The site on this DUF1491 family protein from Alphaproteobacteria posed a problem of mixed chemistry. A strand bearing three consecutive valines offered nonpolar surface and backbone hydrogen-bonding groups, but it lay among both acidic and basic side chains. A nanobody had to cover the strand while accommodating charges of either sign.

Target sequence: MSVKSHIWIAAYRKRCDLEALPCVVVRKGALDAGSIYICIRINDDQVWLMGPPAGPLLDDLGDRIFEPRFETAVPQGQIDDYLARQAGYDPDIWVLEVEDRDGKAFLR

Starting nanobody: QVQLVESGGGLVQAGGSLRLSCAASGFTSSIASMAWYRQAPGKEREWVAAIVTLSGRTKYADSVKGRFTISRDNAKNTVYLQMNSLKPEDTAVYYCYVDSDDDYWGQGTQVTVSA

Modelled complex:
Amino acid sequence: MSVKSHIWIAAYRKRCDLEALPCVVVRKGALDAGSIYICIRINDDQVWLMGPPAGPLLDDLGDRIFEPRFETAVPQGQIDDYLARQAGYDPDIWVLEVEDRDGKAFLR
Amino acid sequence: QVQLVESGGGLVQAGGSLRLSCAASGFTSSIASMAWYRQAPGKEREWVAAIVTLSGRTKYADSVKGRFTISRDNAKNTVYLQMNSLKPEDTAVYYCYVDSDDDYWGQGTQVTVSA
């Protein structure tokens, strides 16, 4: 049984707060089932875009799985363009941005 | 007590401009981002634009890019939406959204663009 998107996001943001990682909701999606995209910002030129997996949504512990959309960190502008296209296909997506110089934000 | 006060809506002819304002007050936690959404009759609420508070980075829906500009006055905790080259399809109730310790929504302001 998967956790509703807005509840997962609230818990994730609390984890970020505990580690002093700024976490911002840039785009609010559907509360229950909106797909979640997370930009892990190292700096303006190096951003990991994490999104839903191709396979199972949850790991063996019941935690959501996220997979990178690009093979490397990329400039923020490239991610913004990608997400604008995704939002055209699916207006229910959530977009969060997390500042983390290590590029991990509990997801990598 | 948190309040979001929206203003600047109204009736305007196609090609015209309006500037929406949303004044945020009563927040005890930091404001992480501010955004505008809109809802036309019979349609779902649509994200329009957002600004990340500390960095000032802005983001826009493709439908409004180049016509709308979101900006913020940090001293007043006020977000603006400058809407230029308005089209009838921009007709909607526009809602202010604030991301802080919770989700906060304004009551909305009507924008009507006549042909």

Residues were numbered sequentially along each chain, without an antibody numbering scheme. All structures were modelled, and every verdict on binding was a prediction from the modelled interface rather than a measurement.

In the starting design, which served as the first current lead, binder S33, Y37, W47 and D99 hydrogen-bonded to the backbone of the target strand between V25 and K28. Binder R57 and K59 formed salt bridges with the target's acidic residues, while binder D99 and D103 paired with target R13 and K28, respectively.

The first trial combined A50N in CDR2 with S100D in CDR3 and was predicted to impair binding severely. Binder A50 had only grazed target V26, and binder S100 had been similarly peripheral to target R13. The variant could not be placed reliably on the target, so neither edit could be singled out.

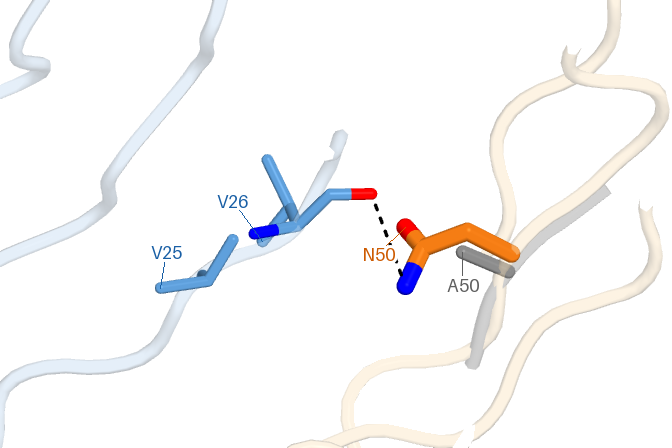
The A50N edit near target V25 and V26, with the old side chain in gray, the new one in orange and target residues in blue. Each close-up shows one of several predicted models, with close polar atoms joined by dashes; the discussion ignores those that don't recur across predictions.

For D103R, in CDR3, the predicted effect was strongly negative. The aspartate had rested against target K28 and formed a salt bridge with it. No dependable complex emerged with arginine, plausibly because an attraction had been exchanged for two neighbouring positive charges.

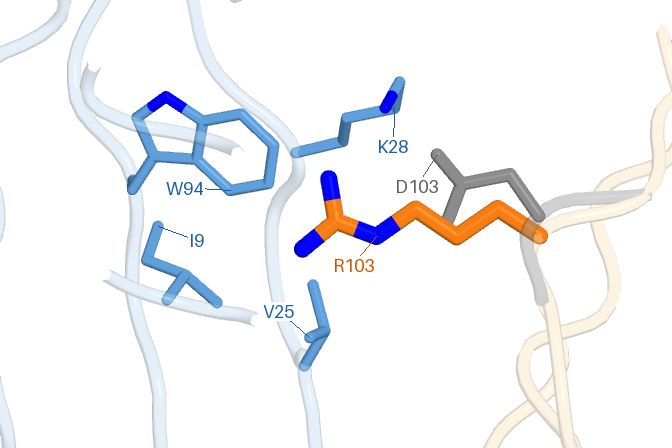
D103R superposed on the earlier design's complex, with target I9, V25, K28 and W94.

Y97W, also in CDR3, was predicted to improve binding. Tyrosine had touched only target K28, whereas tryptophan reached target V25 as well. The larger ring probably covered more nonpolar surface, outweighing the loss of close packing between binder K59 and target D80. This variant became the current lead.

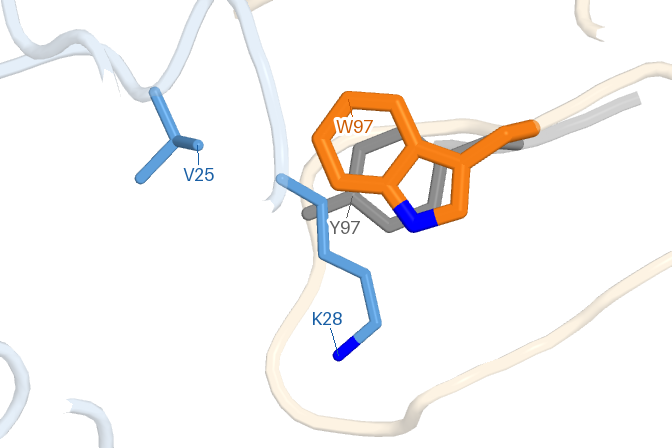
Y97W beside target V25 and K28.

A variant carrying A32V in CDR1 and V52T in CDR2 was predicted to bind far worse. Binder A32 had sat against target V24, and binder V52 had brushed target V26 and E97. The edits added bulk at one position and polarity at the other, but no reliable arrangement was available to show which mattered.

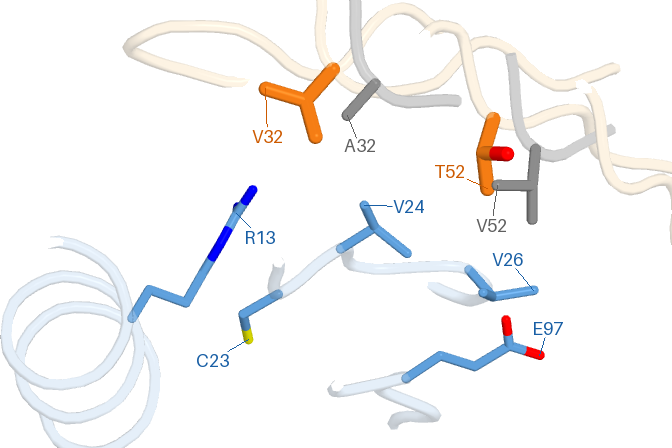
V52T and A32V with target R13, C23, V24, V26 and E97.

A32L together with D103E was predicted to bind better. Leucine kept the contact with target V24, and glutamate kept both the packing and the salt bridge with target K28. A fuller nonpolar contact was a reasonable explanation, although the partners were unchanged and the edits were not separated. Both entered the current lead.

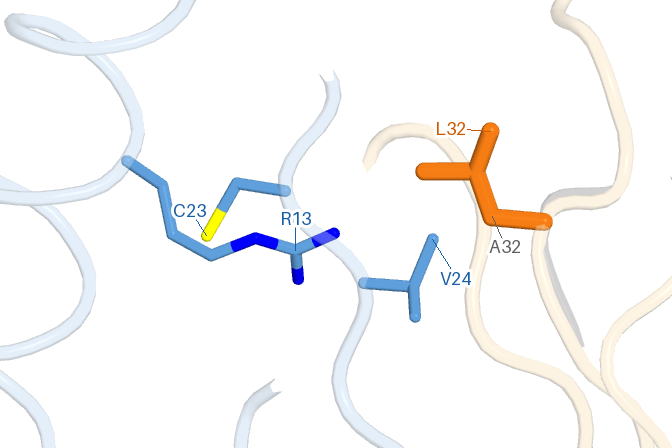
A32L among target R13, C23 and V24.

The predicted effect of L32Y with A50P was large and negative. Tyrosine still lay against target V24, and proline made firmer contact with target V26 than alanine had, so the contacts did not explain the decline. The aromatic ring may have been too bulky, or proline may have strained the binder's backbone.

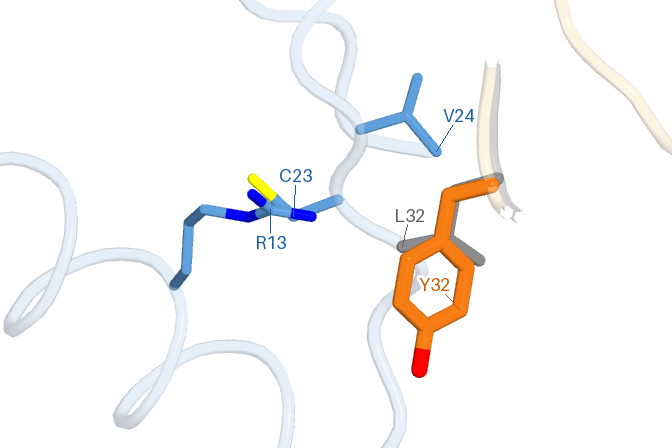
L32Y among target R13, C23 and V24.

M34Y in CDR1 and R57Y in CDR2 were together predicted to impair binding greatly. Binder M34 had no persistent target contact, whereas binder R57 had bridged to target E97 and E99 while lying against the like-charged target R41. The variant had no trustworthy placement. Tyrosine could not reproduce those salt bridges, but the edit at position 34 might also have disturbed the nanobody's core.

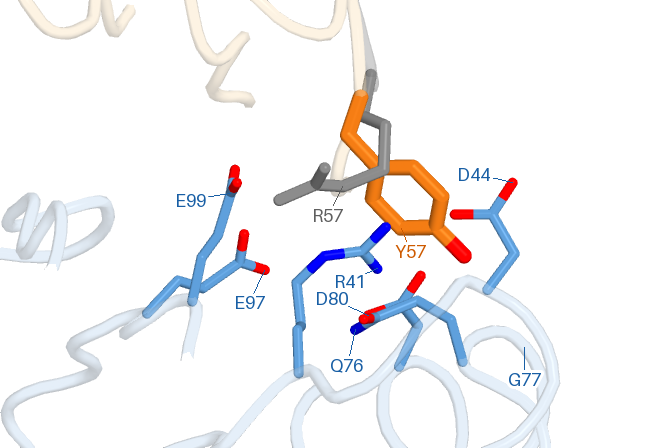
R57Y with target residues including R41, D80, E97 and E99.

With K59E alone, in CDR2, the nanobody was predicted to bind much worse. Lysine had touched target V26 and paired with target D80 and E97; glutamate instead set a negative charge beside both acids. Binder R57 gained a contact with target Q76 but lost its packing against target R41 and its bridge to target E99, and a bridge from binder K65 to target D81 also disappeared. Repulsion appeared to have unsettled the surrounding network.

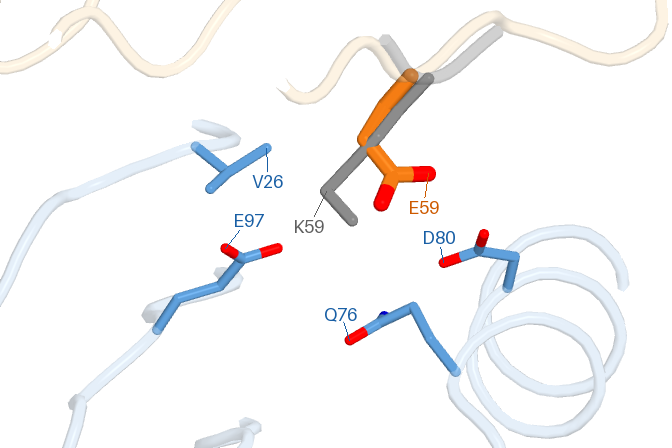
K59E with target V26, Q76, D80 and E97.

K59R combined with E103D was predicted to bind worse. Arginine retained the lysine's contacts and added packing against target E97, while aspartate preserved the interactions with target K28. The contacts gave no clear cause, although they suggested that conserving charge did not guarantee an equally good fit.

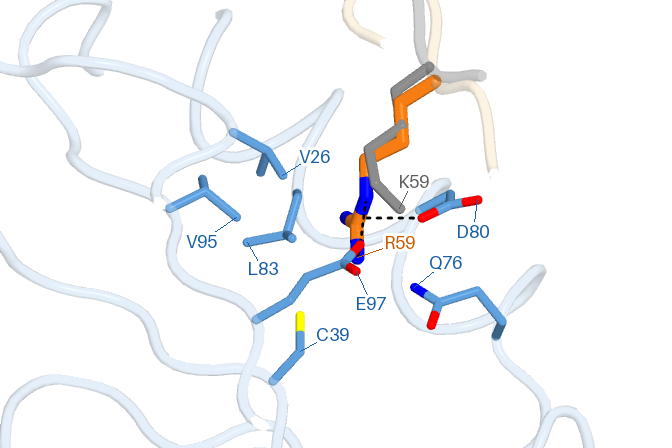
K59R with target residues including V26, D80 and E97.

The pairing of S33G in CDR1 with D99T in CDR3 had a strongly negative predicted effect. Both original binder residues had hydrogen-bonded to the backbone of target V25, and D99 had also lain against that valine and bridged to target R13. No credible complex was obtained. Removing the serine hydroxyl and the aspartate charge together may have loosened the hold on the strand.

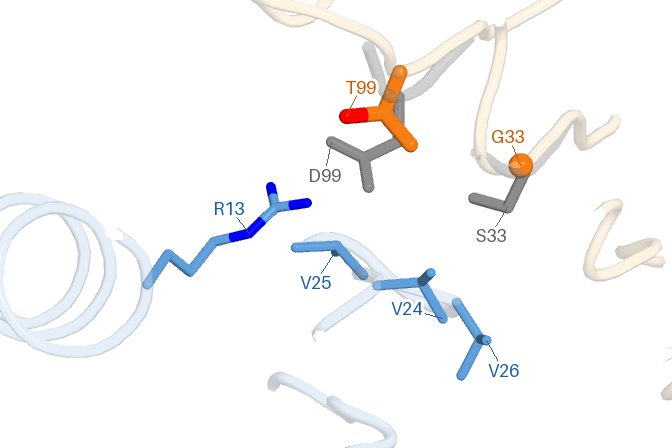
D99T and S33G superposed on the earlier design's complex, with target R13, V24, V25 and V26.

L32V with D99R was predicted to impair binding markedly. The edits shortened the side chain that had met target V24 and replaced the acidic partner of target R13 with another arginine. Repulsion was plausible, but the variant's position on the target was uncertain and either edit could have contributed.

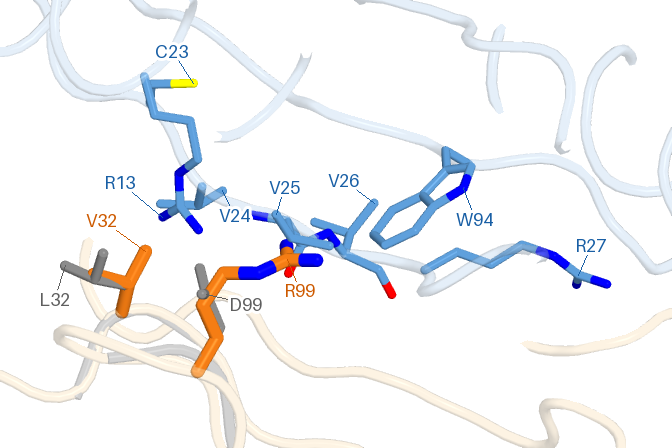
D99R and L32V superposed on the earlier design's complex, with target residues including R13, V24 and V25.

A design bearing A50H and D99T was predicted to bind far worse. Histidine introduced a ring where alanine had just reached target V26, and threonine removed the charge that had paired with target R13. Again no dependable complex resulted. Every replacement of binder D99 had thus fared poorly, though always alongside another edit.

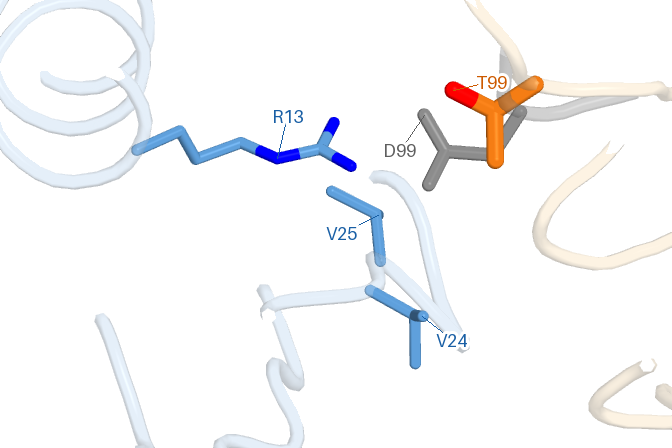
D99T superposed on the earlier design's complex, with target R13, V24 and V25.

For W97F with S100R, the predicted effect was sharply negative. Phenylalanine kept the contact with target K28 but no longer reached target V25. Binder residue 100 gained a backbone hydrogen bond to target R13, yet also brought a positive charge near it. The smaller ring and the added charge were both possible causes.

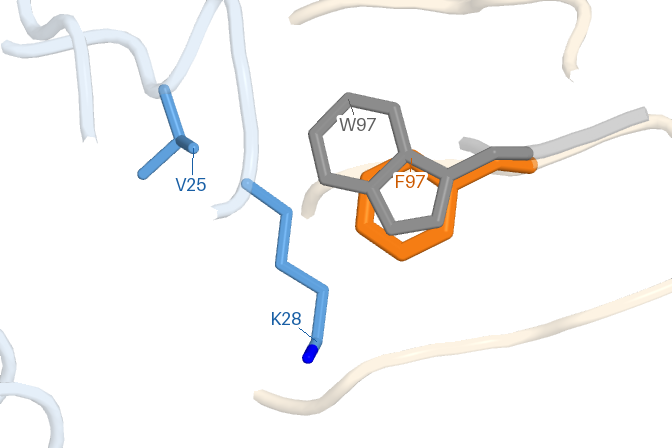
W97F beside target V25 and K28.

S33T with E103D was predicted to improve binding. Threonine preserved the hydrogen bond to the backbone of target V25, and aspartate preserved the packing and salt bridge with target K28. The contacts did not account for the gain, though threonine's extra methyl group might have steadied the hydroxyl. Both edits passed into the current lead, returning position 103 to its starting residue.

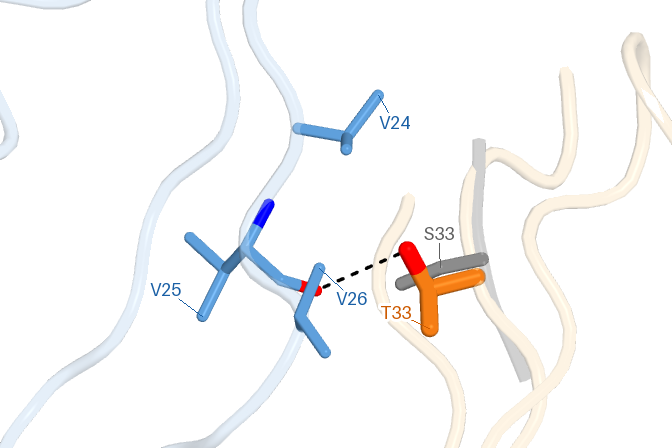
S33T alongside target V24, V25 and V26.

V52M and D103W were jointly predicted to impair binding substantially. Binder V52 had by then come to rest against target V24, whereas methionine met target V26. Tryptophan contacted target H6, V25 and W94 but gave up target K28. The new contacts apparently did not compensate for the lost salt bridge, the altered fit at position 52, or both.

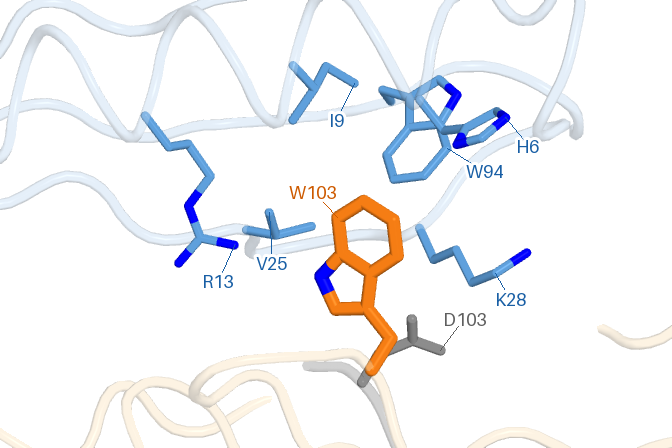
D103W with target residues including H6, V25, K28 and W94.

L32V on its own was predicted to bind much worse. Valine still touched target V24, so the identity of the partner did not explain the result. Because even alanine had been tolerated here, valine's branching next to the backbone was a likelier cause than its smaller size. The same problem may have affected the two earlier variants with valine at this position.

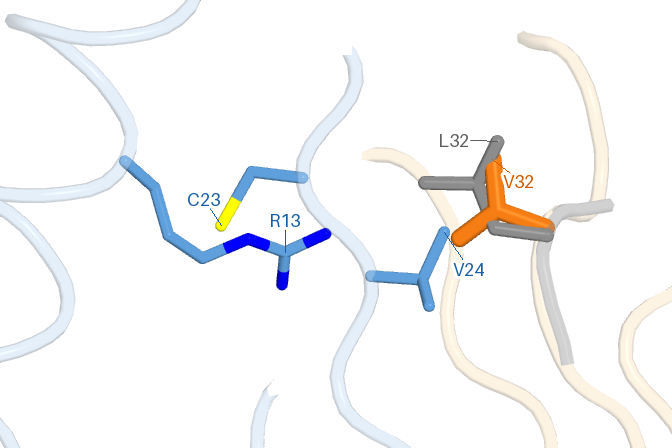
L32V among target R13, C23 and V24.

The best design overall was the lead produced by S33T and E103D. It differed from the start by A32L, S33T and Y97W, had a confidently modelled interface, and was predicted to bind far better.

Final nanobody: QVQLVESGGGLVQAGGSLRLSCAASGFTSSILTMAWYRQAPGKEREWVAAIVTLSGRTKYADSVKGRFTISRDNAKNTVYLQMNSLKPEDTAVYYCWVDSDDDYWGQGTQVTVSA

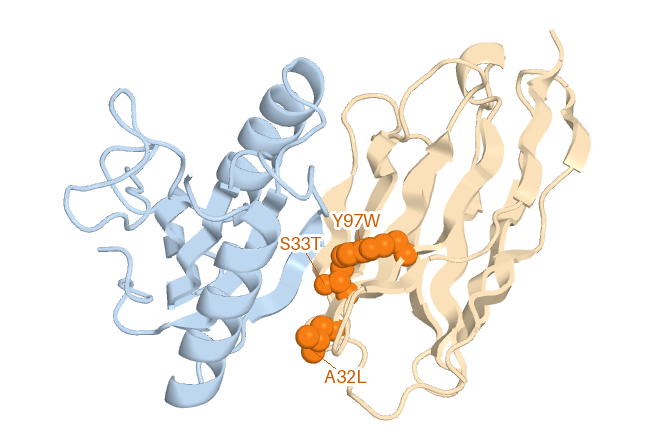
The whole final complex, with the target in pale blue, the binder in pale orange and side chains that differ from the start as orange spheres.

The predictions favored a binder that gripped the target strand through both its backbone and its side chains. Binder T33, Y37, W47 and D99 supplied the backbone hydrogen bonds. Leucine at 32 and valine at 52 covered target V24, while tryptophan at 97 spanned target V25 and K28, the latter also met by binder W105. Around this centre the predictions favored complementary charges: aspartate at 99 for target R13, either acid at 103 for target K28, arginine at 57 for target E97 and E99, and lysine at 59 for target D80 and E97.

The clearest edits to avoid, each tested alone, were charge reversal at binder position 59 or 103 and valine at 32. Replacing binder A50, R57, D99 or S100 was also associated with much worse predicted binding, but only in combination with other edits.